# A nanobody against a multi-ubiquitin domain-containing protein

The surface this nanobody covers is a patch of strands and loops on a multi-ubiquitin domain-containing protein from Pseudomonadota. All structures and outcomes here are computed, and none is measured.

Target sequence: MHNENAKNPELFVDNEPYQWPEGIITEAQLRQLASVPAGVSIFQKVPGRPDREVLPGTTVDLSRPGPERFSTQAVGSQAG

Starting binder: QVKLEESGGGLVQAGGSLRLSCAASGSLSSSTFMGWFRQAPGKEREFVADIALFNGATYYADSVKGRFTIYRDNYKNTVYLQMNSLKPEDTAVYYCNAVDKRTGGSYWGQGTQVTVSS

Modelled complex:
Amino acid sequence: MHNENAKNPELFVDNEPYQWPEGIITEAQLRQLASVPAGVSIFQKVPGRPDREVLPGTTVDLSRPGPERFSTQAVGSQAG
Amino acid sequence: QVKLEESGGGLVQAGGSLRLSCAASGSLSSSTFMGWFRQAPGKEREFVADIALFNGATYYADSVKGRFTIYRDNYKNTVYLQMNSLKPEDTAVYYCNAVDKRTGGSYWGQGTQVTVSS
Repeated sequence: MHNENAKNPELFVDNEPYQWPEGIITEAQLRQLASVPAGVSIFQKVPGRPDREVLPGTTVDLSRPGPERFSTQAVGSQAG
Repeated sequence: QVKLEESGGGLVQAGGSLRLSCAASGSLSSSTFMGWFRQAPGKEREFVADIALFNGATYYADSVKGRFTIYRDNYKNTVYLQMNSLKPEDTAVYYCNAVDKRTGGSYWGQGTQVTVSS
């Protein structure tokens, strides 16, 4: 007995919640969903790990493990 | 409650290989990343590699990319770190870590020593 609606994971970008209907999101879809401007990097946040950049042309798996958390950052701002 | 037990550490010559294992007991959620950190004496603990338990996606620190491979056993909660082309600077205590990204709950093993002689 599987509830297919349980496959619509919630995600956060800069602490704002979003819904996505599929178990995979591309970098381009994520950028559009959260209105991330060109030239701003997107990072996947994992507690207890370094942030991992979501590069153009890549995907992030959203199925079943719970909400994914992302942050945004202008290129070079971490040096700052 | 999760308990992590590392094994496979030892002494090896530069250019050699070792395989570390981390066996997890207890319930792990599909939200779990399992992997490895290392700490050399007098240095900060640093991330080495991990694998997402749900889909097997891997991530590596730049310093080990191309030399180390992380993978999981399909039939048990065990993660392996294959370390090839070892260098003296890889000498450290290697710690298994599991983190549940949903809750932030984090578990550490006791560590296994890897020593690479020149």

Positions are numbered sequentially along each chain, not by an antibody scheme. Each variant makes replacements in the reference, the best binder so far. The first reference is the starting binder, which has no reliable modelled pose.

## CDR3 and CDR2

Would one anticipate K to L at position 101, in CDR3, to weaken binding?

Prediction: No, better binding is anticipated. A defined pose appears, with L101 resting against target P47 and R64. Leucine plausibly suits the proline ring and removes a positive charge near the arginine. This variant becomes the reference.

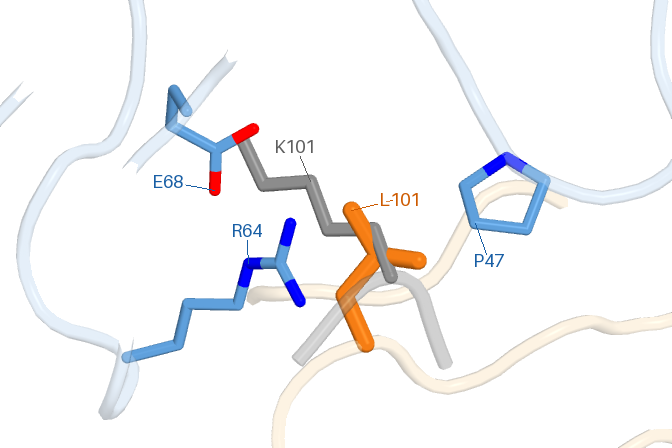
K to L at position 101 near target P47, R64 and E68, with the old binder overlaid on the new pose; old side chains are gray, new ones orange and target residues blue. Only one of the repeated predictions is pictured each time, with dashes for its possible hydrogen bonds; the text goes by what most predictions agree on, which may be fewer bonds.

Does Y to K at position 59 (CDR2), with R to K at 102 (CDR3), improve or worsen binding?

Prediction: It worsens it, and the pose becomes uncertain. In the reference, which stays, Y59 lies against target R52 and R102 hydrogen-bonds to target S63. Lysine may be unwelcome beside R52, but either replacement could be responsible.

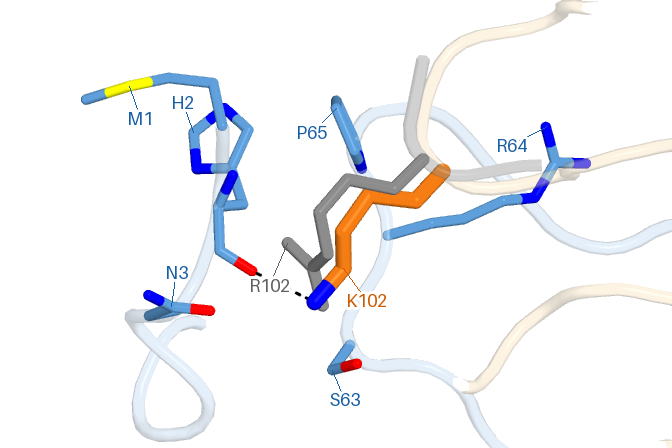
R to K at position 102, with target S63, R64 and P65.

True or false: A to N at position 57 with T to Q at 58, both in CDR2, makes a weaker binder.

Prediction: False, it becomes stronger and takes over as reference. The contacts do not explain why. A57's backbone hydrogen bond to target R52 disappears, N57 only grazes target T58, and binder Q58 has no lasting contact.

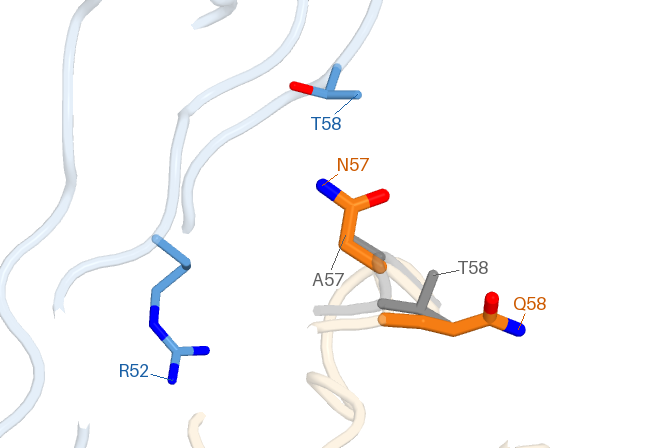
A to N at position 57 and T to Q at 58, with target R52 and T58.

Is L to I at position 101, with R to Q at 102, affinity-enhancing, affinity-reducing or affinity-neutral?

Prediction: Strongly affinity-reducing, with no dependable pose. In the retained reference, both residues pack against target R64 and make hydrogen bonds, L101 to R64 and R102 to target S63. Isoleucine's earlier branching or glutamine's shorter reach could disturb this arrangement.

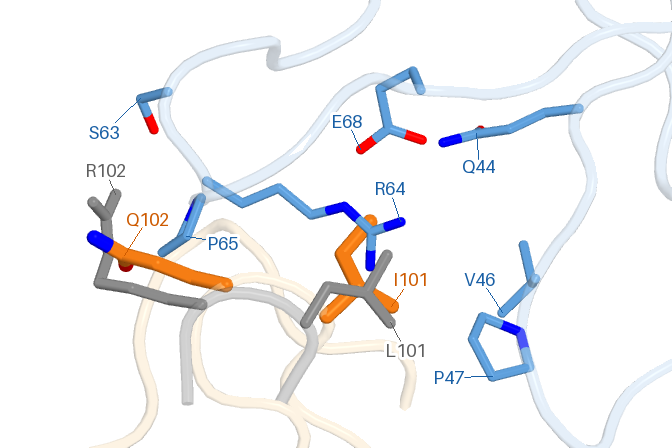
L to I at position 101 and R to Q at 102, with target P47, S63 and R64.

## CDR1 and the neighbouring loops

Choose a label for T to N at position 32, in CDR1: beneficial, detrimental or neutral.

Prediction: Highly detrimental, so the reference stands. T32 has no persistent contact, and N32 merely brushes target D61. The cost seems indirect: binder S31 loses its hydrogen bond to D61, and binder F33 loses its packing on target V46 and its backbone bond to target R49.

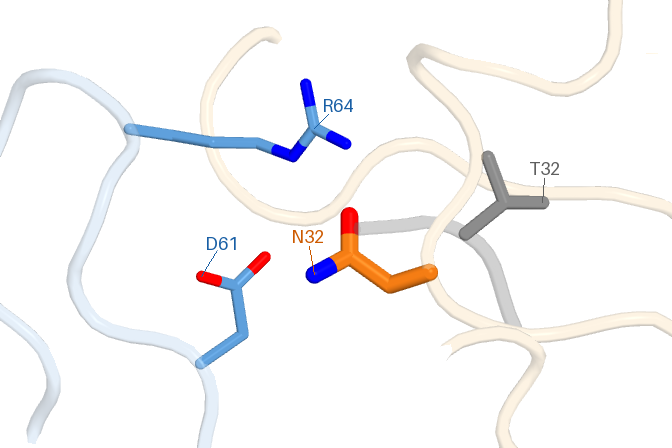
T to N at position 32, with target D61 and R64.

Claim: S to I at position 31 and M to V at 34 (CDR1), with F to G at 54 (CDR2), make a better binder. Agree or disagree?

Prediction: Agree, and all three carry forward. The pose shifts as position 54 gives up packing on target I24, T59, V60 and D61. Position 31 trades a hydrogen bond to D61 for a backbone bond to target R64, which binder L28 and T32 now also engage. Position 34 still just skims target R49. Removing the ring may let CDR1 settle around R64, though no replacement is tested alone.

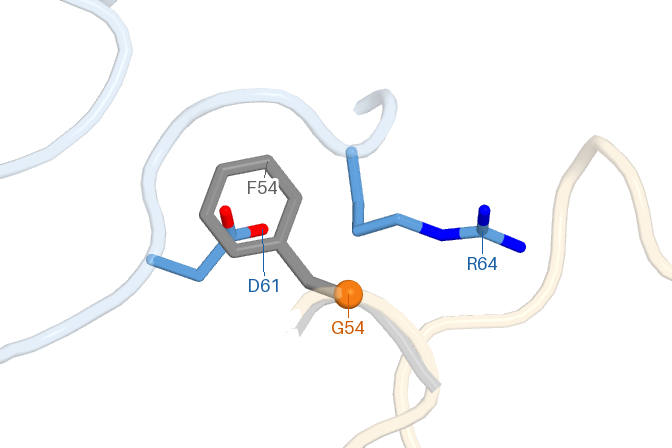
F to G at position 54 near target D61 and R64, with the old binder overlaid on the new pose.

Would one anticipate weaker binding from T to V at position 32 with N to K at 57?

Prediction: Yes, much weaker, with no trustworthy pose. In the reference, which remains, T32 packs against target R64 and N57 hydrogen-bonds to the backbone of target T59. Valine lacks threonine's hydroxyl and lysine brings charge to an arginine-rich surface; either might matter.

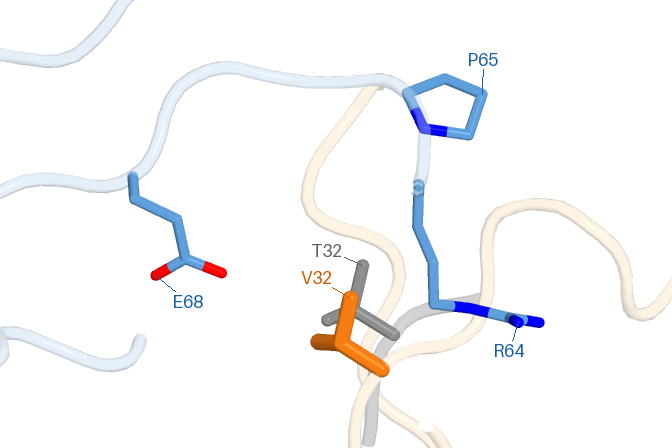
T to V at position 32, with target R64, P65 and E68.

Does N to W at position 55 (CDR2), with R to L at 102, help or hurt binding?

Prediction: It hurts, and neither is kept. W55 preserves packing on target D61 and adds packing on target I24 and hydrogen bonds to target G23 and D61. However, position 102 loses target P65, and binder L101 loses target G66. The losses in CDR3 may outweigh the gains in CDR2.

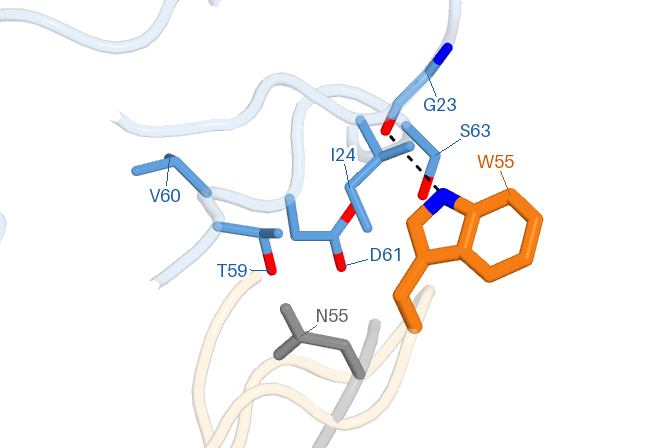
N to W at position 55, with target G23, I24 and D61.

True or false: T to N at position 32 with G to E at 104 (CDR3) weakens binding.

Prediction: False, binding strengthens, giving a new reference. Position 32 exchanges packing on target R64 for a hydrogen bond to the backbone of target P65. Where glycine hardly reaches target P47, E104 packs against it and forms a salt bridge with target R69. The earlier setback with N32 may reflect a different pose, or E104 may supply the gain here.

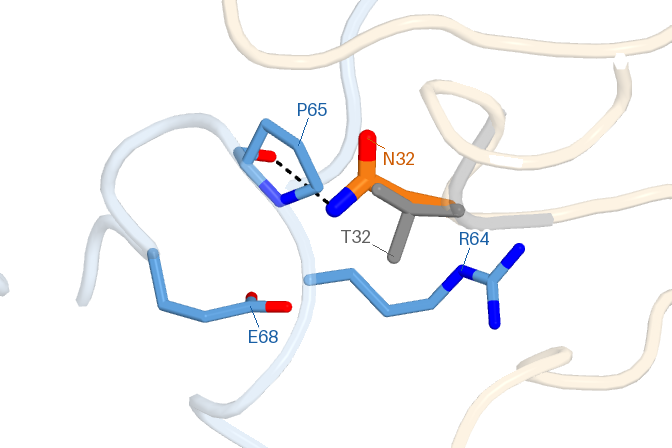
T to N at position 32, with target R64, P65 and E68.

## Around target V46 and R49

Categorise F to Y at position 33 (CDR1) with D to M at 100 (CDR3): affinity-enhancing, affinity-reducing or affinity-neutral.

Prediction: About affinity-neutral, so the reference is unchanged. Y33 keeps the ring's contact with target V46 and adds hydrogen bonds to target Q44 and E68, while binder V99 loses target P47. Neither residue at position 100 steadily touches the target.

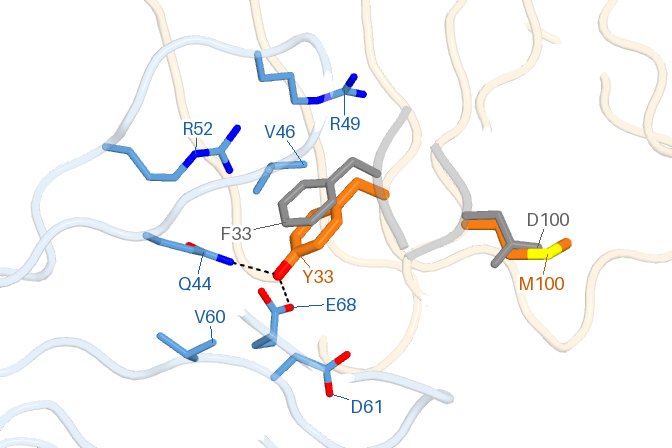
F to Y at position 33 and D to M at 100, with target Q44, V46 and E68.

Is D to Q at position 50 (CDR2), with V to F at 99 (CDR3), beneficial, detrimental or neutral?

Prediction: Severely detrimental; the pose is unresolved and the variant is dropped. D50 forms salt bridges with target R49 and R52, which neutral glutamine cannot reproduce. Phenylalanine may also be too large where V99 meets target P47.

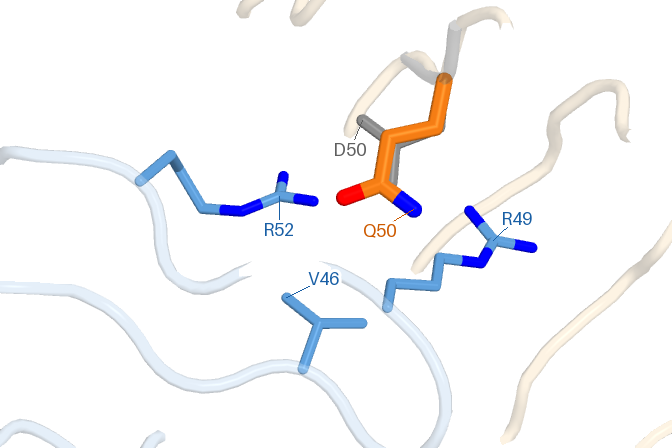
D to Q at position 50 near target V46, R49 and R52, with the variant overlaid on the earlier pose.

Claim: V to M at position 34 with N to A at 57 binds better than the reference. Agree or disagree?

Prediction: Disagree, it binds worse and is set aside. Both replacements restore starting residues. Position 34 remains marginal to target R49, but alanine cannot make N57's side-chain bond to the target T59 backbone, a plausible cost. Binder N97 also loses its backbone bond to R49.

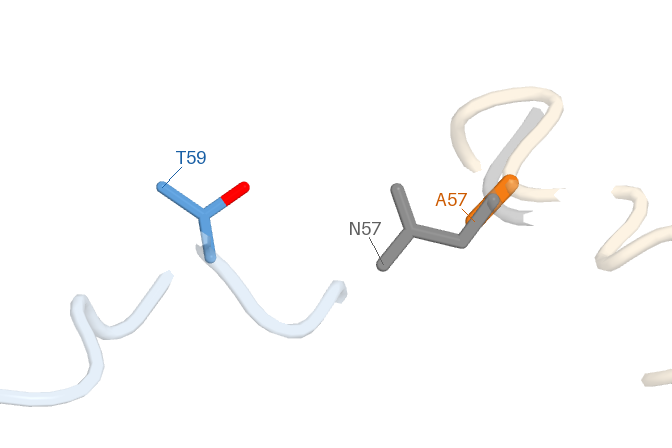
N to A at position 57, with target T59.

Would one anticipate N to I at position 97 with R to V at 102, both in CDR3, to bind less well?

Prediction: Yes, far less well, so the reference holds. N97 hydrogen-bonds to target R49 through both side chain and backbone, whereas I97 scarcely touches it. V102 packs more closely on target P65, but binder E104 loses target P47. The missing bonds to R49 are a likely cause.

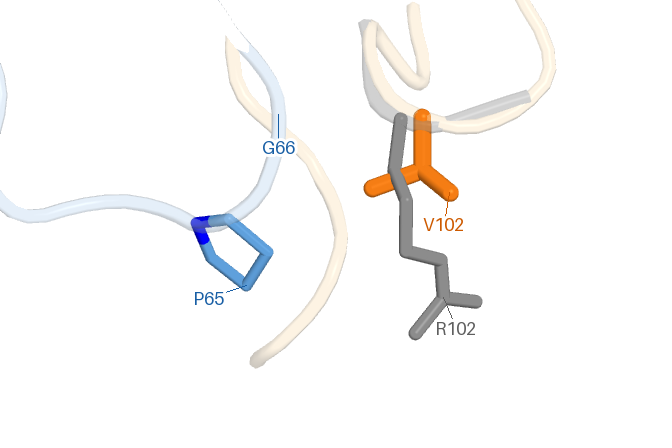
R to V at position 102, with target P65 and G66.

Does F to Y at position 33, alone, improve or worsen binding?

Prediction: Neither; it looks neutral and is not adopted. The hydroxyl again bonds to target Q44 and E68, while binder N97 and V99 each lose a contact. The new bonds may only repay these losses and the cost of shedding water.

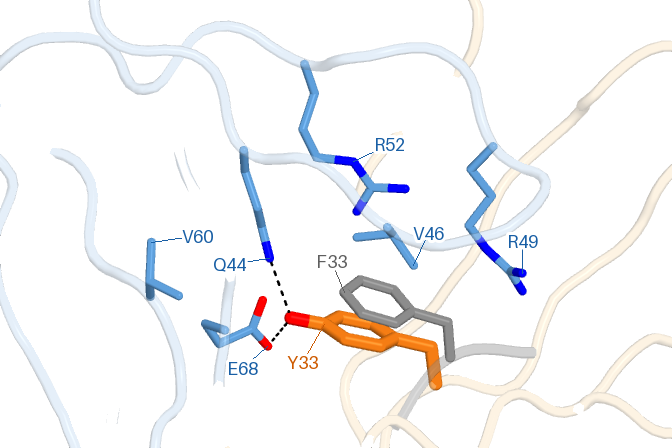
F to Y at position 33, with target Q44, V46 and E68.

## Around target D61 to E68

True or false: L to I at position 28 (CDR1) with L to R at 101 makes a weaker binder.

Prediction: True, and the reference stays. Position 28 loses its backbone bond to target R64. R101 gains a salt bridge with target E68 and a bond to the target K45 backbone, but both it and binder E104 lose packing on target P47. The new polar contacts apparently do not compensate.

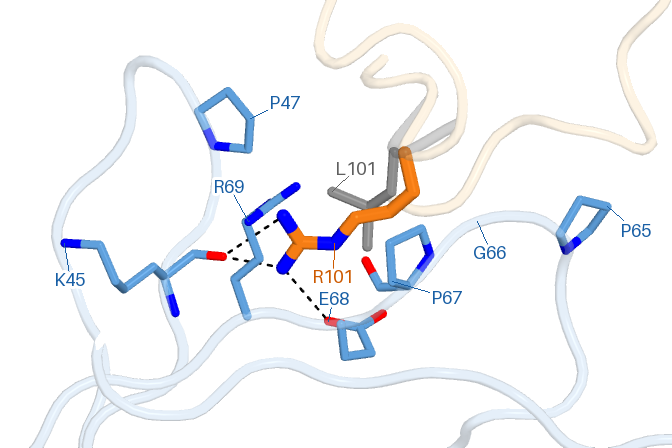
L to R at position 101, with target K45, P47, G66 and E68.

Categorise V to T at position 34, L to V at 53 (CDR2) and G to S at 54: affinity-enhancing, affinity-reducing or affinity-neutral.

Prediction: Sharply affinity-reducing, and none is kept. Position 34 stays peripheral, while the shorter V53 gives up most of leucine's contact with target R64. S54 bonds to target D61, but binder N55 loses D61 and binder N57 loses its bond to target T59. CDR2 may need leucine's reach or glycine's flexibility.

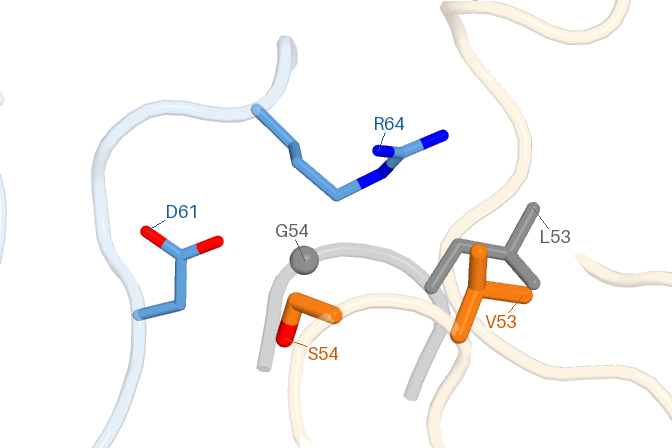
G to S at position 54 and L to V at 53, with target D61 and R64.

## What the target wants

The best design is the reference that introduces N32 and E104, and it also carries I31, V34, G54, N57, Q58 and L101. It is predicted to bind far better than the start, with a confidently modelled interface.

Final binder: QVKLEESGGGLVQAGGSLRLSCAASGSLSSINFVGWFRQAPGKEREFVADIALGNGNQYYADSVKGRFTIYRDNYKNTVYLQMNSLKPEDTAVYYCNAVDLRTEGSYWGQGTQVTVSS

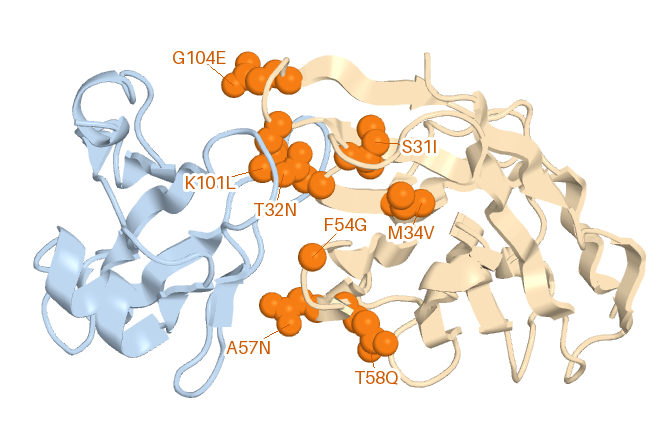
The final complex, with the target pale blue, the binder pale orange and side chains differing from the start as orange spheres.

The predictions favor a binder that accommodates the target's arginines. Acidic D50 pairs with target R49 and R52, and acidic E104 with target R69. Polar N97 and the framework rings F37 and F47 also meet R49, while aromatic Y59 lies against R52. Target R64 takes packing from binder L53 and backbone bonds from binder positions 28 and 31.

They also favor moderately sized hydrophobic side chains at 99 and 101 against target P47, and a ring at 33 on target V46, where tyrosine offers no advantage. In the final pose, asparagines at 32 and 57 bond to the target backbone, and position 54 is glycine.

The predictions discourage neutralising D50, making position 97 hydrophobic, shortening L53 or replacing R102, although each is tested only alongside other replacements. Above all, they warn against adding contacts at the expense of those already holding the pose.